Q: How does a nanobody grip a surface made mostly of strands, where greasy side chains lie among charged ones and backbone groups need hydrogen-bond partners? The target is a nuclear transport factor 2 family protein from the Bacteroidota/Chlorobiota group.

Target: MHAYRHHIVWSIWLGAIVISAGCINPFAPGEAEGDPFENFLGDPTTIEGYYQRFQNAYQLRDTTLYGPLIHPEFLFTFRDFEQNVDITWGRAEEMWATYNLFLNSAEIQMQWNNIISRQANVENTFSQVVRRFSLIVVLQGSDVLRTDGSANFVLTRADSSANWQLISWRDESDL

Starting nanobody: QVQLVESGGGLVQPGRSLRLSCAASGYTFSIPYMAWYRQAPGKQRELVASIIRGGRTLYADSVKGRFTISRDNGKNTVYLQMNSLKPEDTAVYYCNVNLEDYWGQGTQVTVSS

Predicted complex (target, then binder):
Amino acid sequence: MHAYRHHIVWSIWLGAIVISAGCINPFAPGEAEGDPFENFLGDPTTIEGYYQRFQNAYQLRDTTLYGPLIHPEFLFTFRDFEQNVDITWGRAEEMWATYNLFLNSAEIQMQWNNIISRQANVENTFSQVVRRFSLIVVLQGSDVLRTDGSANFVLTRADSSANWQLISWRDESDL
Amino acid sequence: QVQLVESGGGLVQPGRSLRLSCAASGYTFSIPYMAWYRQAPGKQRELVASIIRGGRTLYADSVKGRFTISRDNGKNTVYLQMNSLKPEDTAVYYCNVNLEDYWGQGTQVTVSS
């Protein structure tokens, strides 16, 4: 995703913003049984619902929705085309970078498109999915970032009734 | 600098077994994901099997029941036990770490009668 290269730049600018905003979430958790907002978010025990929750977390710019989607051992990988090398970071950097993206965006529009490939184990506890996406980010200063690409997601869960979590993500967007 | 060294390939008759190894070195991050891919002449590289740190595994349909992926986290080494080999398993086998676009030389597996 193009926005992740801007994470590195914003990290250099970082200091004051990261500390001040982390404690405030305008969204309360949904109520119990039959909550229309939870139904809208998607069923996180399904692959389709996982993607819907990911999309909604981005569009609502809500890290409390995003965090549970990301496995503790998560690793993100993308190509730095200027250096022609892959760059990787873990869950802590991912959450920090995503928090800053959400904070500095006025609007995020995300669309999951066609699935290029999908494989799962027999136990339905490990899935690998390559899927296309479109992303539009309107920054607080009115600049607009537009990107399309593919996301290679490695998803896992403890058992077939648990929520899916993303343990590895390779971003193949054009920058 | 990272390195991936595949080994264990060879020429075998159908129905025989081989065990592949791949040692990954130079990584300073943990390795949550390791995989085996293969590429036959004239075909695109395809996923054969993958494994995550917790031990969960995933297999391509064409190898389920015949191949077993495993890893040694202490050595950053991934293995592929290939049983009941068929001529269509003939390919160069590559390991992959963390979904990176970095590939070793691979190890040739040839299954012929």

A: It has to match shape and polarity together. The structures and outcomes here are computed predictions, so real binding may differ. Numbering is sequential along each chain, with no antibody scheme.

Q: Binder R53, in CDR2, only grazes target E73. Give me a call on R53L: keep, cut, or indifferent?

A: Cut; predicted binding worsens sharply, and no reliable pose emerges. Leucine may suit an acidic neighbour poorly, though such a faint contact hardly explains the drop.

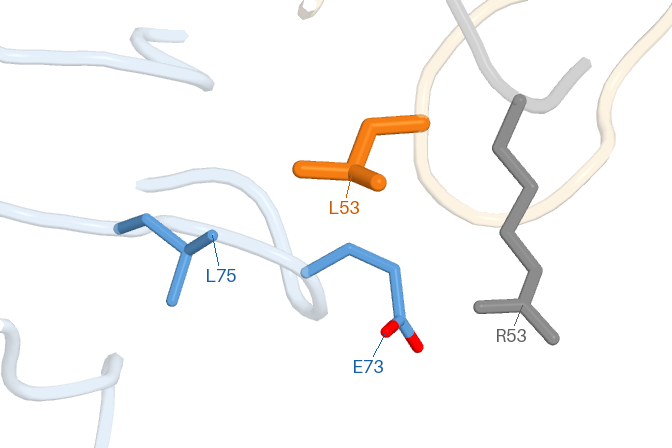
R53L near target E73 and L75, with the old side chain gray, the new one orange and target residues blue. Here and below, any dashes link polar atoms that lie close in one sampled model; the description keeps to bonds found in a majority of the models.

Q: In CDR2, L58 rests against target Q119, A120, F126 and S127. In CDR3, N98 touches target L75 and makes a backbone hydrogen bond to T77. Does L58V with N98Y improve or worsen binding?

A: It greatly worsens predicted binding, leaving the pose uncertain. Either mutation could be responsible.

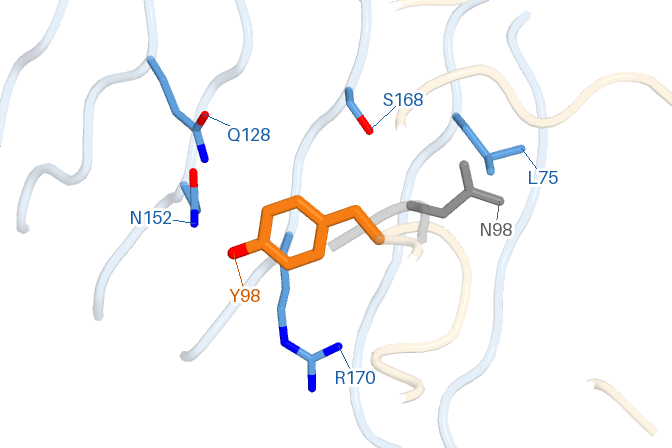
N98Y overlaid on the baseline pose, near target L75, S168 and R170.

Q: CDR3's L99 lies against target N152, V154, S168 and R170, its backbone bonding to R170. Can I order L99S without worrying about losing binding?

A: Yes, binding is expected to improve, so this becomes the baseline. The pose shifts: S99 hydrogen-bonds to target T77's backbone, while binder V2 and Y27 gain bonds to target D86 and T77, respectively. A small polar residue may let the loop settle differently.

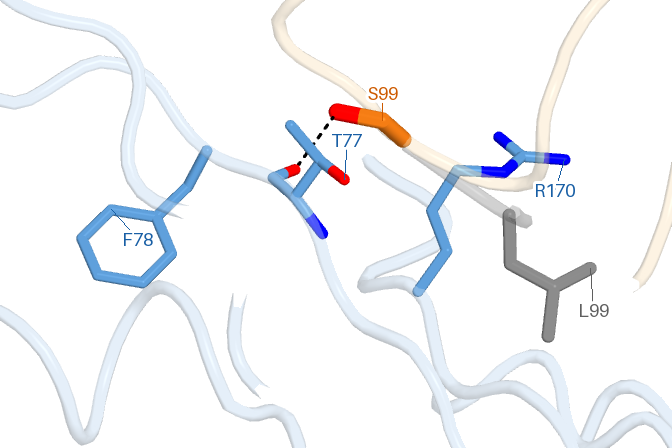
L99S in the new pose, with target T77, F78 and R170.

Q: Binder L58 now touches target Q128 too. Should I expect L58A to leave binding intact, or change it?

A: Expect a large change for the worse, with no dependable pose. Alanine is probably too short to cover that patch.

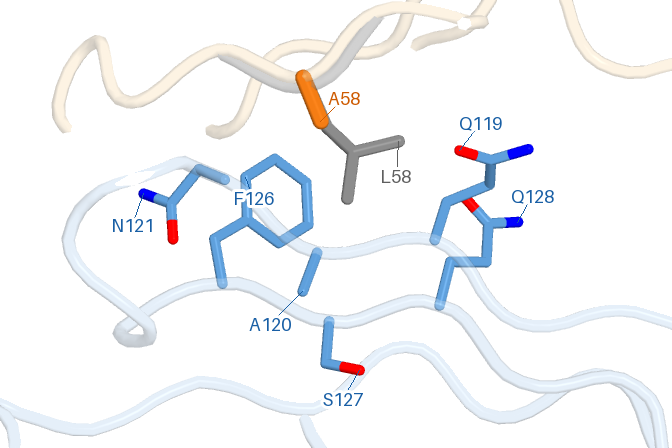
L58A overlaid on the baseline pose, near target Q119, F126 and Q128.

Q: Binder N98 now hydrogen-bonds to target S168 and R170. Does N98Y alone impair binding?

A: Yes, severely, in the prediction. The binder cannot be placed reliably, perhaps because the ring crowds a space suited to a small amide.

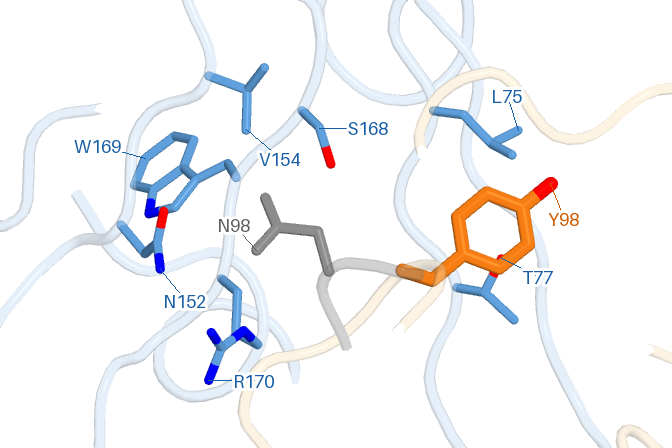
N98Y overlaid on the baseline pose, beside target S168 and R170.

Q: In CDR2, G54 has no stable contact, while R56 touches target T125 and F126 and bonds to T156 and the R157 and A158 backbones. CDR3's E100 touches target R170. Weaker or stronger with G54S, R56K and E100Y?

A: Stronger, as modelled, and all three carry forward. S54 still lacks a steady partner, and K56 retains target T125, F126 and R157. Y100 lies against target T77 and F78 and hydrogen-bonds to D86. That reach may help, but this round isolates no mutation.

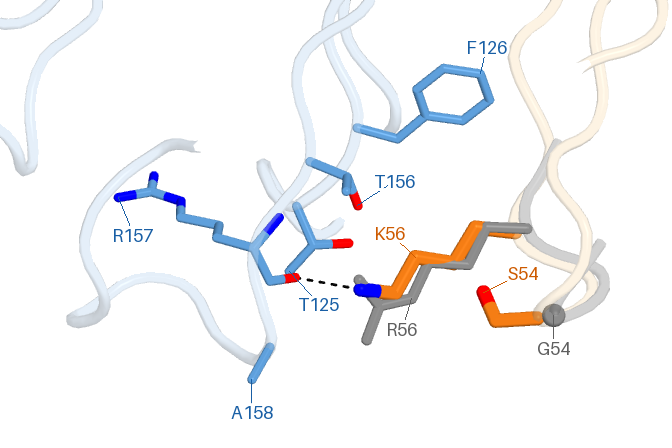
R56K and G54S with target T125, F126 and R157.

Q: Binder R53 now forms a salt bridge with target E73, and Y100 sits as you describe. Keep, cut, or indifferent on R53S with Y100Q?

A: Keep; predicted binding improves, giving a new baseline. S53 hydrogen-bonds to target E73, and Q100 touches target T77. The binder's Q1 and V2 gain bonds to target N84 and R79, respectively. Smaller polar residues may ease the fit, though neither earns separate credit.

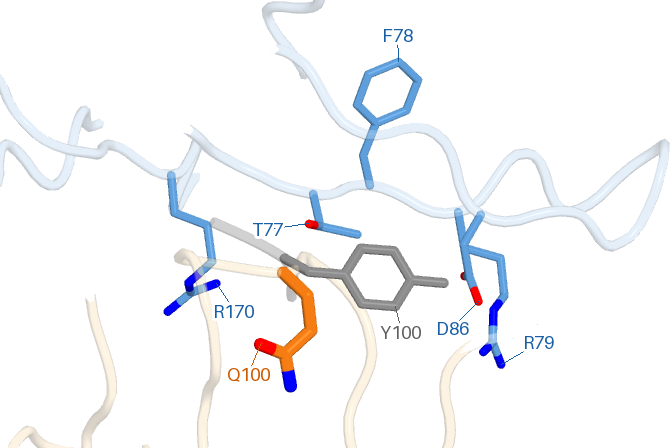
Y100Q with target T77, F78 and D86.

Q: Binder S53 holds target E73, Y59 in CDR2 brushes target Q119, and S99 now bonds to target S168 and touches W169 and R170. Do S53L, Y59H and S99G together improve or worsen binding?

A: They worsen predicted binding considerably. L53 loses the hydrogen bond, H59 stays marginal, and G99 has only a backbone bond to target S168. Losing both serine side chains is a plausible cause.

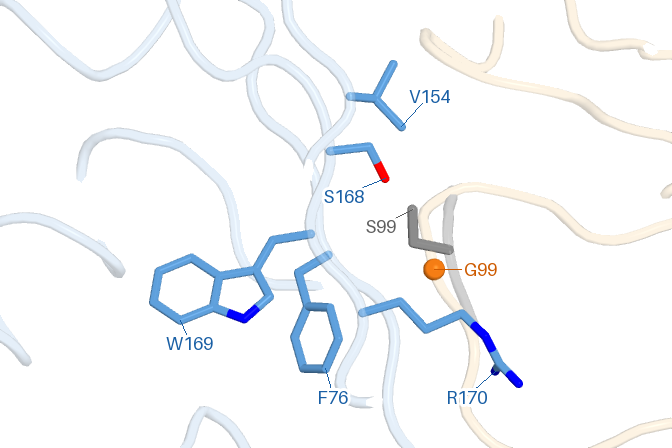
S99G with target S168, W169 and R170.

Q: CDR1's P32 sits against target L75 and I167. CDR3's D101 touches target F78 and bonds to R79's backbone, while S99 holds target S168. Can I safely order P32F, S99T and D101P together?

A: No, binding is expected to fall steeply, and no convincing pose remains. Added bulk or a proline-constrained CDR3 could each be at fault.

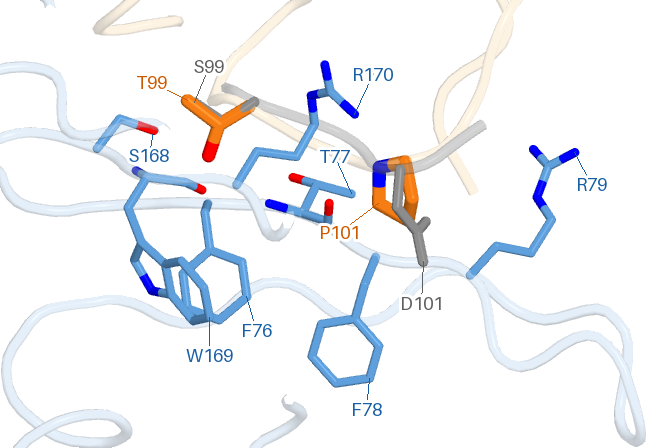
S99T and D101P overlaid on the baseline pose, near target F78, R79 and S168.

Q: CDR2's I52 leans on target F126 and T156. Would I52G leave binding intact, or change it?

A: The prediction changes much for the worse, without a settled pose. Glycine removes hydrophobic contact and may also loosen the loop.

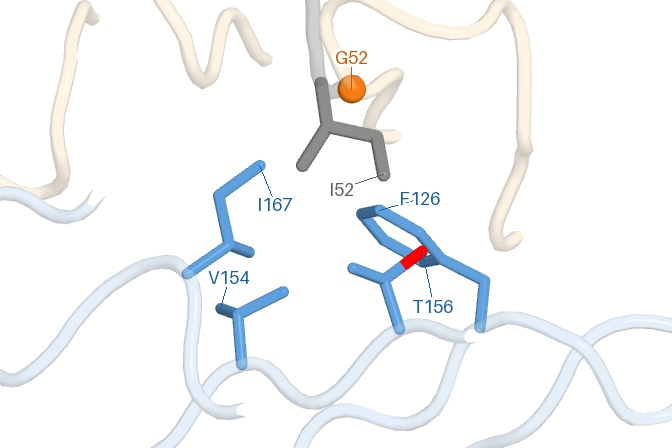
I52G with target F126 and T156.

Q: Back to binder P32, on target L75 and I167. Does P32E impair binding?

A: Yes, modelled binding suffers badly. E32 still touches target L75, but loses I167 and approaches E73, where like charges probably repel.

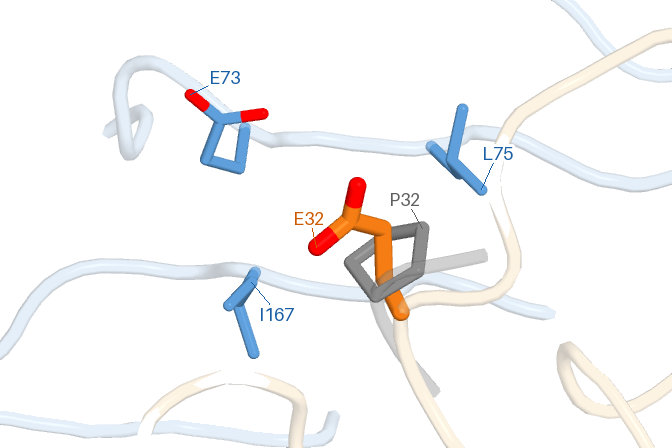
P32E with target E73, L75 and I167.

Q: Binder I52 and L58 share target F126, and D101 meets target F78 and R79. Weaker or stronger with I52Y, L58Y and D101Y?

A: Much weaker, by prediction, with no trustworthy pose. Three large rings may overfill the interface, but their effects cannot be separated.

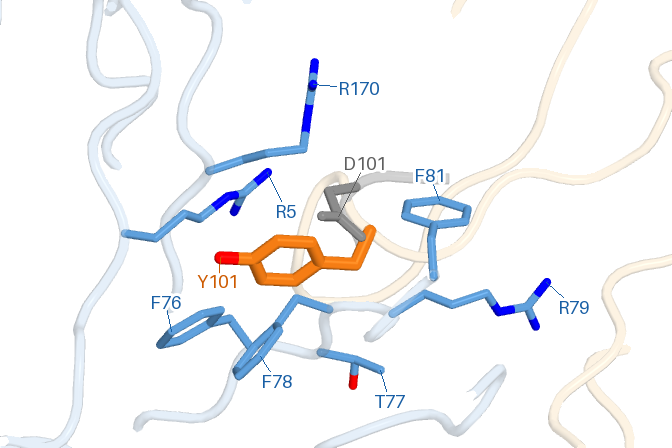
D101Y overlaid on the baseline pose, near target F78, R79 and F81.

Q: CDR1's Y27 now lacks a steady partner. In CDR3, D101 meets target F78 and R79, and Y102 lies on target R79 and D86. Your call on Y27S, D101R and Y102R?

A: Cut; computed binding is far worse. R101 bonds to target D171's backbone. R102 forms a salt bridge with target D86 but sits near R79, and the binder's N-terminus loses contacts. Repulsion and those losses may outweigh the new bridge.

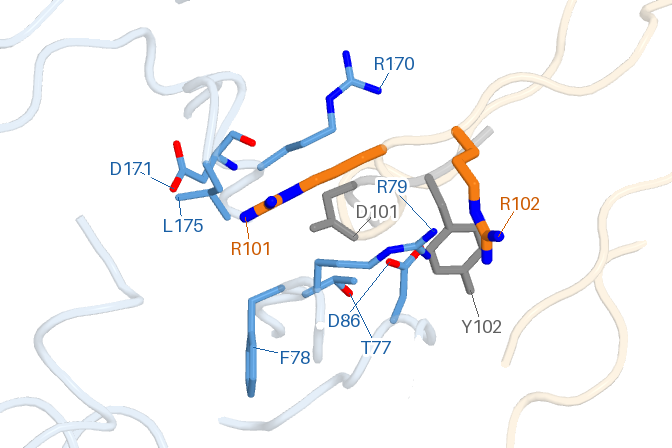
D101R and Y102R with target R79, D86 and D171.

Q: CDR2's T57 skims target N121 and F126. Binder N98 now touches target L75 and F76 and pairs backbones with T77. Does T57Y with N98F improve or worsen binding?

A: It worsens predicted binding markedly. Y57 remains peripheral, F98 rests on target T77, and binder S99 loses its bond to target S168. As with tyrosine, a ring at 98 may disturb the loop, though this round doesn't isolate it.

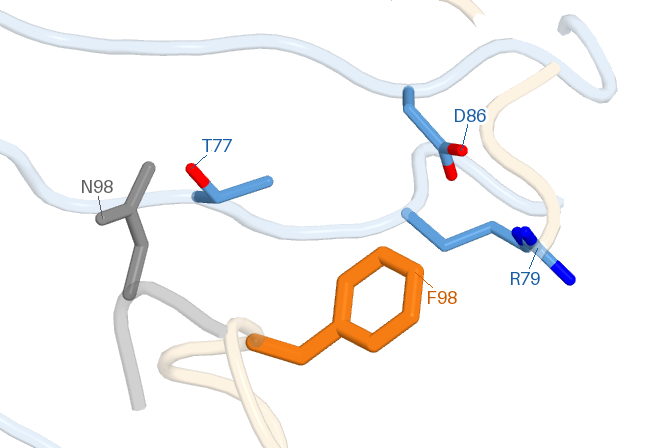
N98F in the variant's pose, with target T77, R79 and D86.

Q: CDR1's S30 grazes target L75, and binder K56 lies along target T125 and F126. Can I order S30I with K56G without losing binding?

A: No, a large drop is predicted. I30 finds no stable contact, and G56 scarcely reaches target F126. Losing lysine's long side chain may be the main cost.

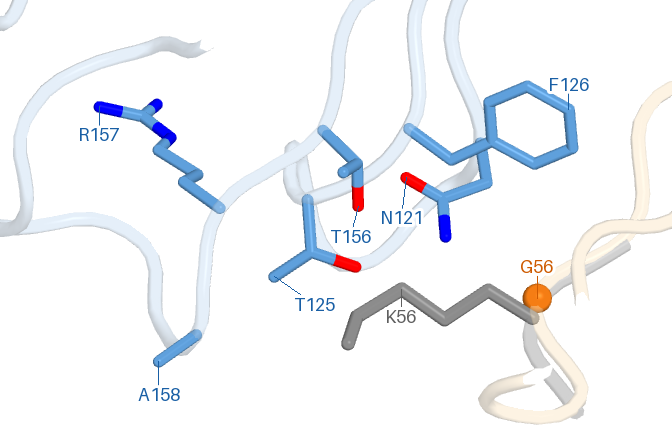
K56G with target T125 and F126.

Q: Which design comes out best overall?

A: The baseline carrying R53S, G54S, R56K, L99S and E100Q. It is predicted to bind far better than the start, with a confidently modelled interface.

Its sequence: QVQLVESGGGLVQPGRSLRLSCAASGYTFSIPYMAWYRQAPGKQRELVASIISSGKTLYADSVKGRFTISRDNGKNTVYLQMNSLKPEDTAVYYCNVNSQDYWGQGTQVTVSS

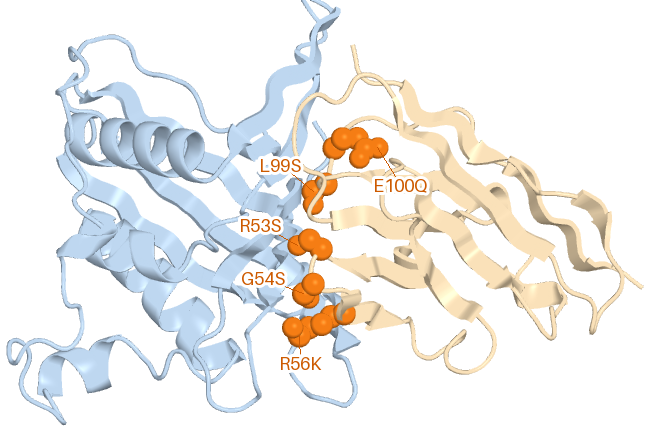
The whole final complex, with the target pale blue, the binder pale orange and side chains that differ from the start as orange spheres.

Q: So what does this target want from a binder?

A: The predictions favor medium-sized aliphatic side chains at binder 52 and 58 around target F126, and proline at 32 against target L75 and I167. Binder Y33, Y37 and S50 hydrogen-bond to target Q128, though no mutation tests them.

In CDR3, they favor compact polar residues, with N98 pairing with target T77 and S99 bonding to target S168. Support for a polar residue at binder 53, a long one at 56, and Q100, D101 and Y102 is less direct, coming mostly from combined mutations.

They argue against stripping back binder 52 or 58, leucine at 53, an aromatic ring at 98, an acid at 32 and, more tentatively, positive charge beside target R79.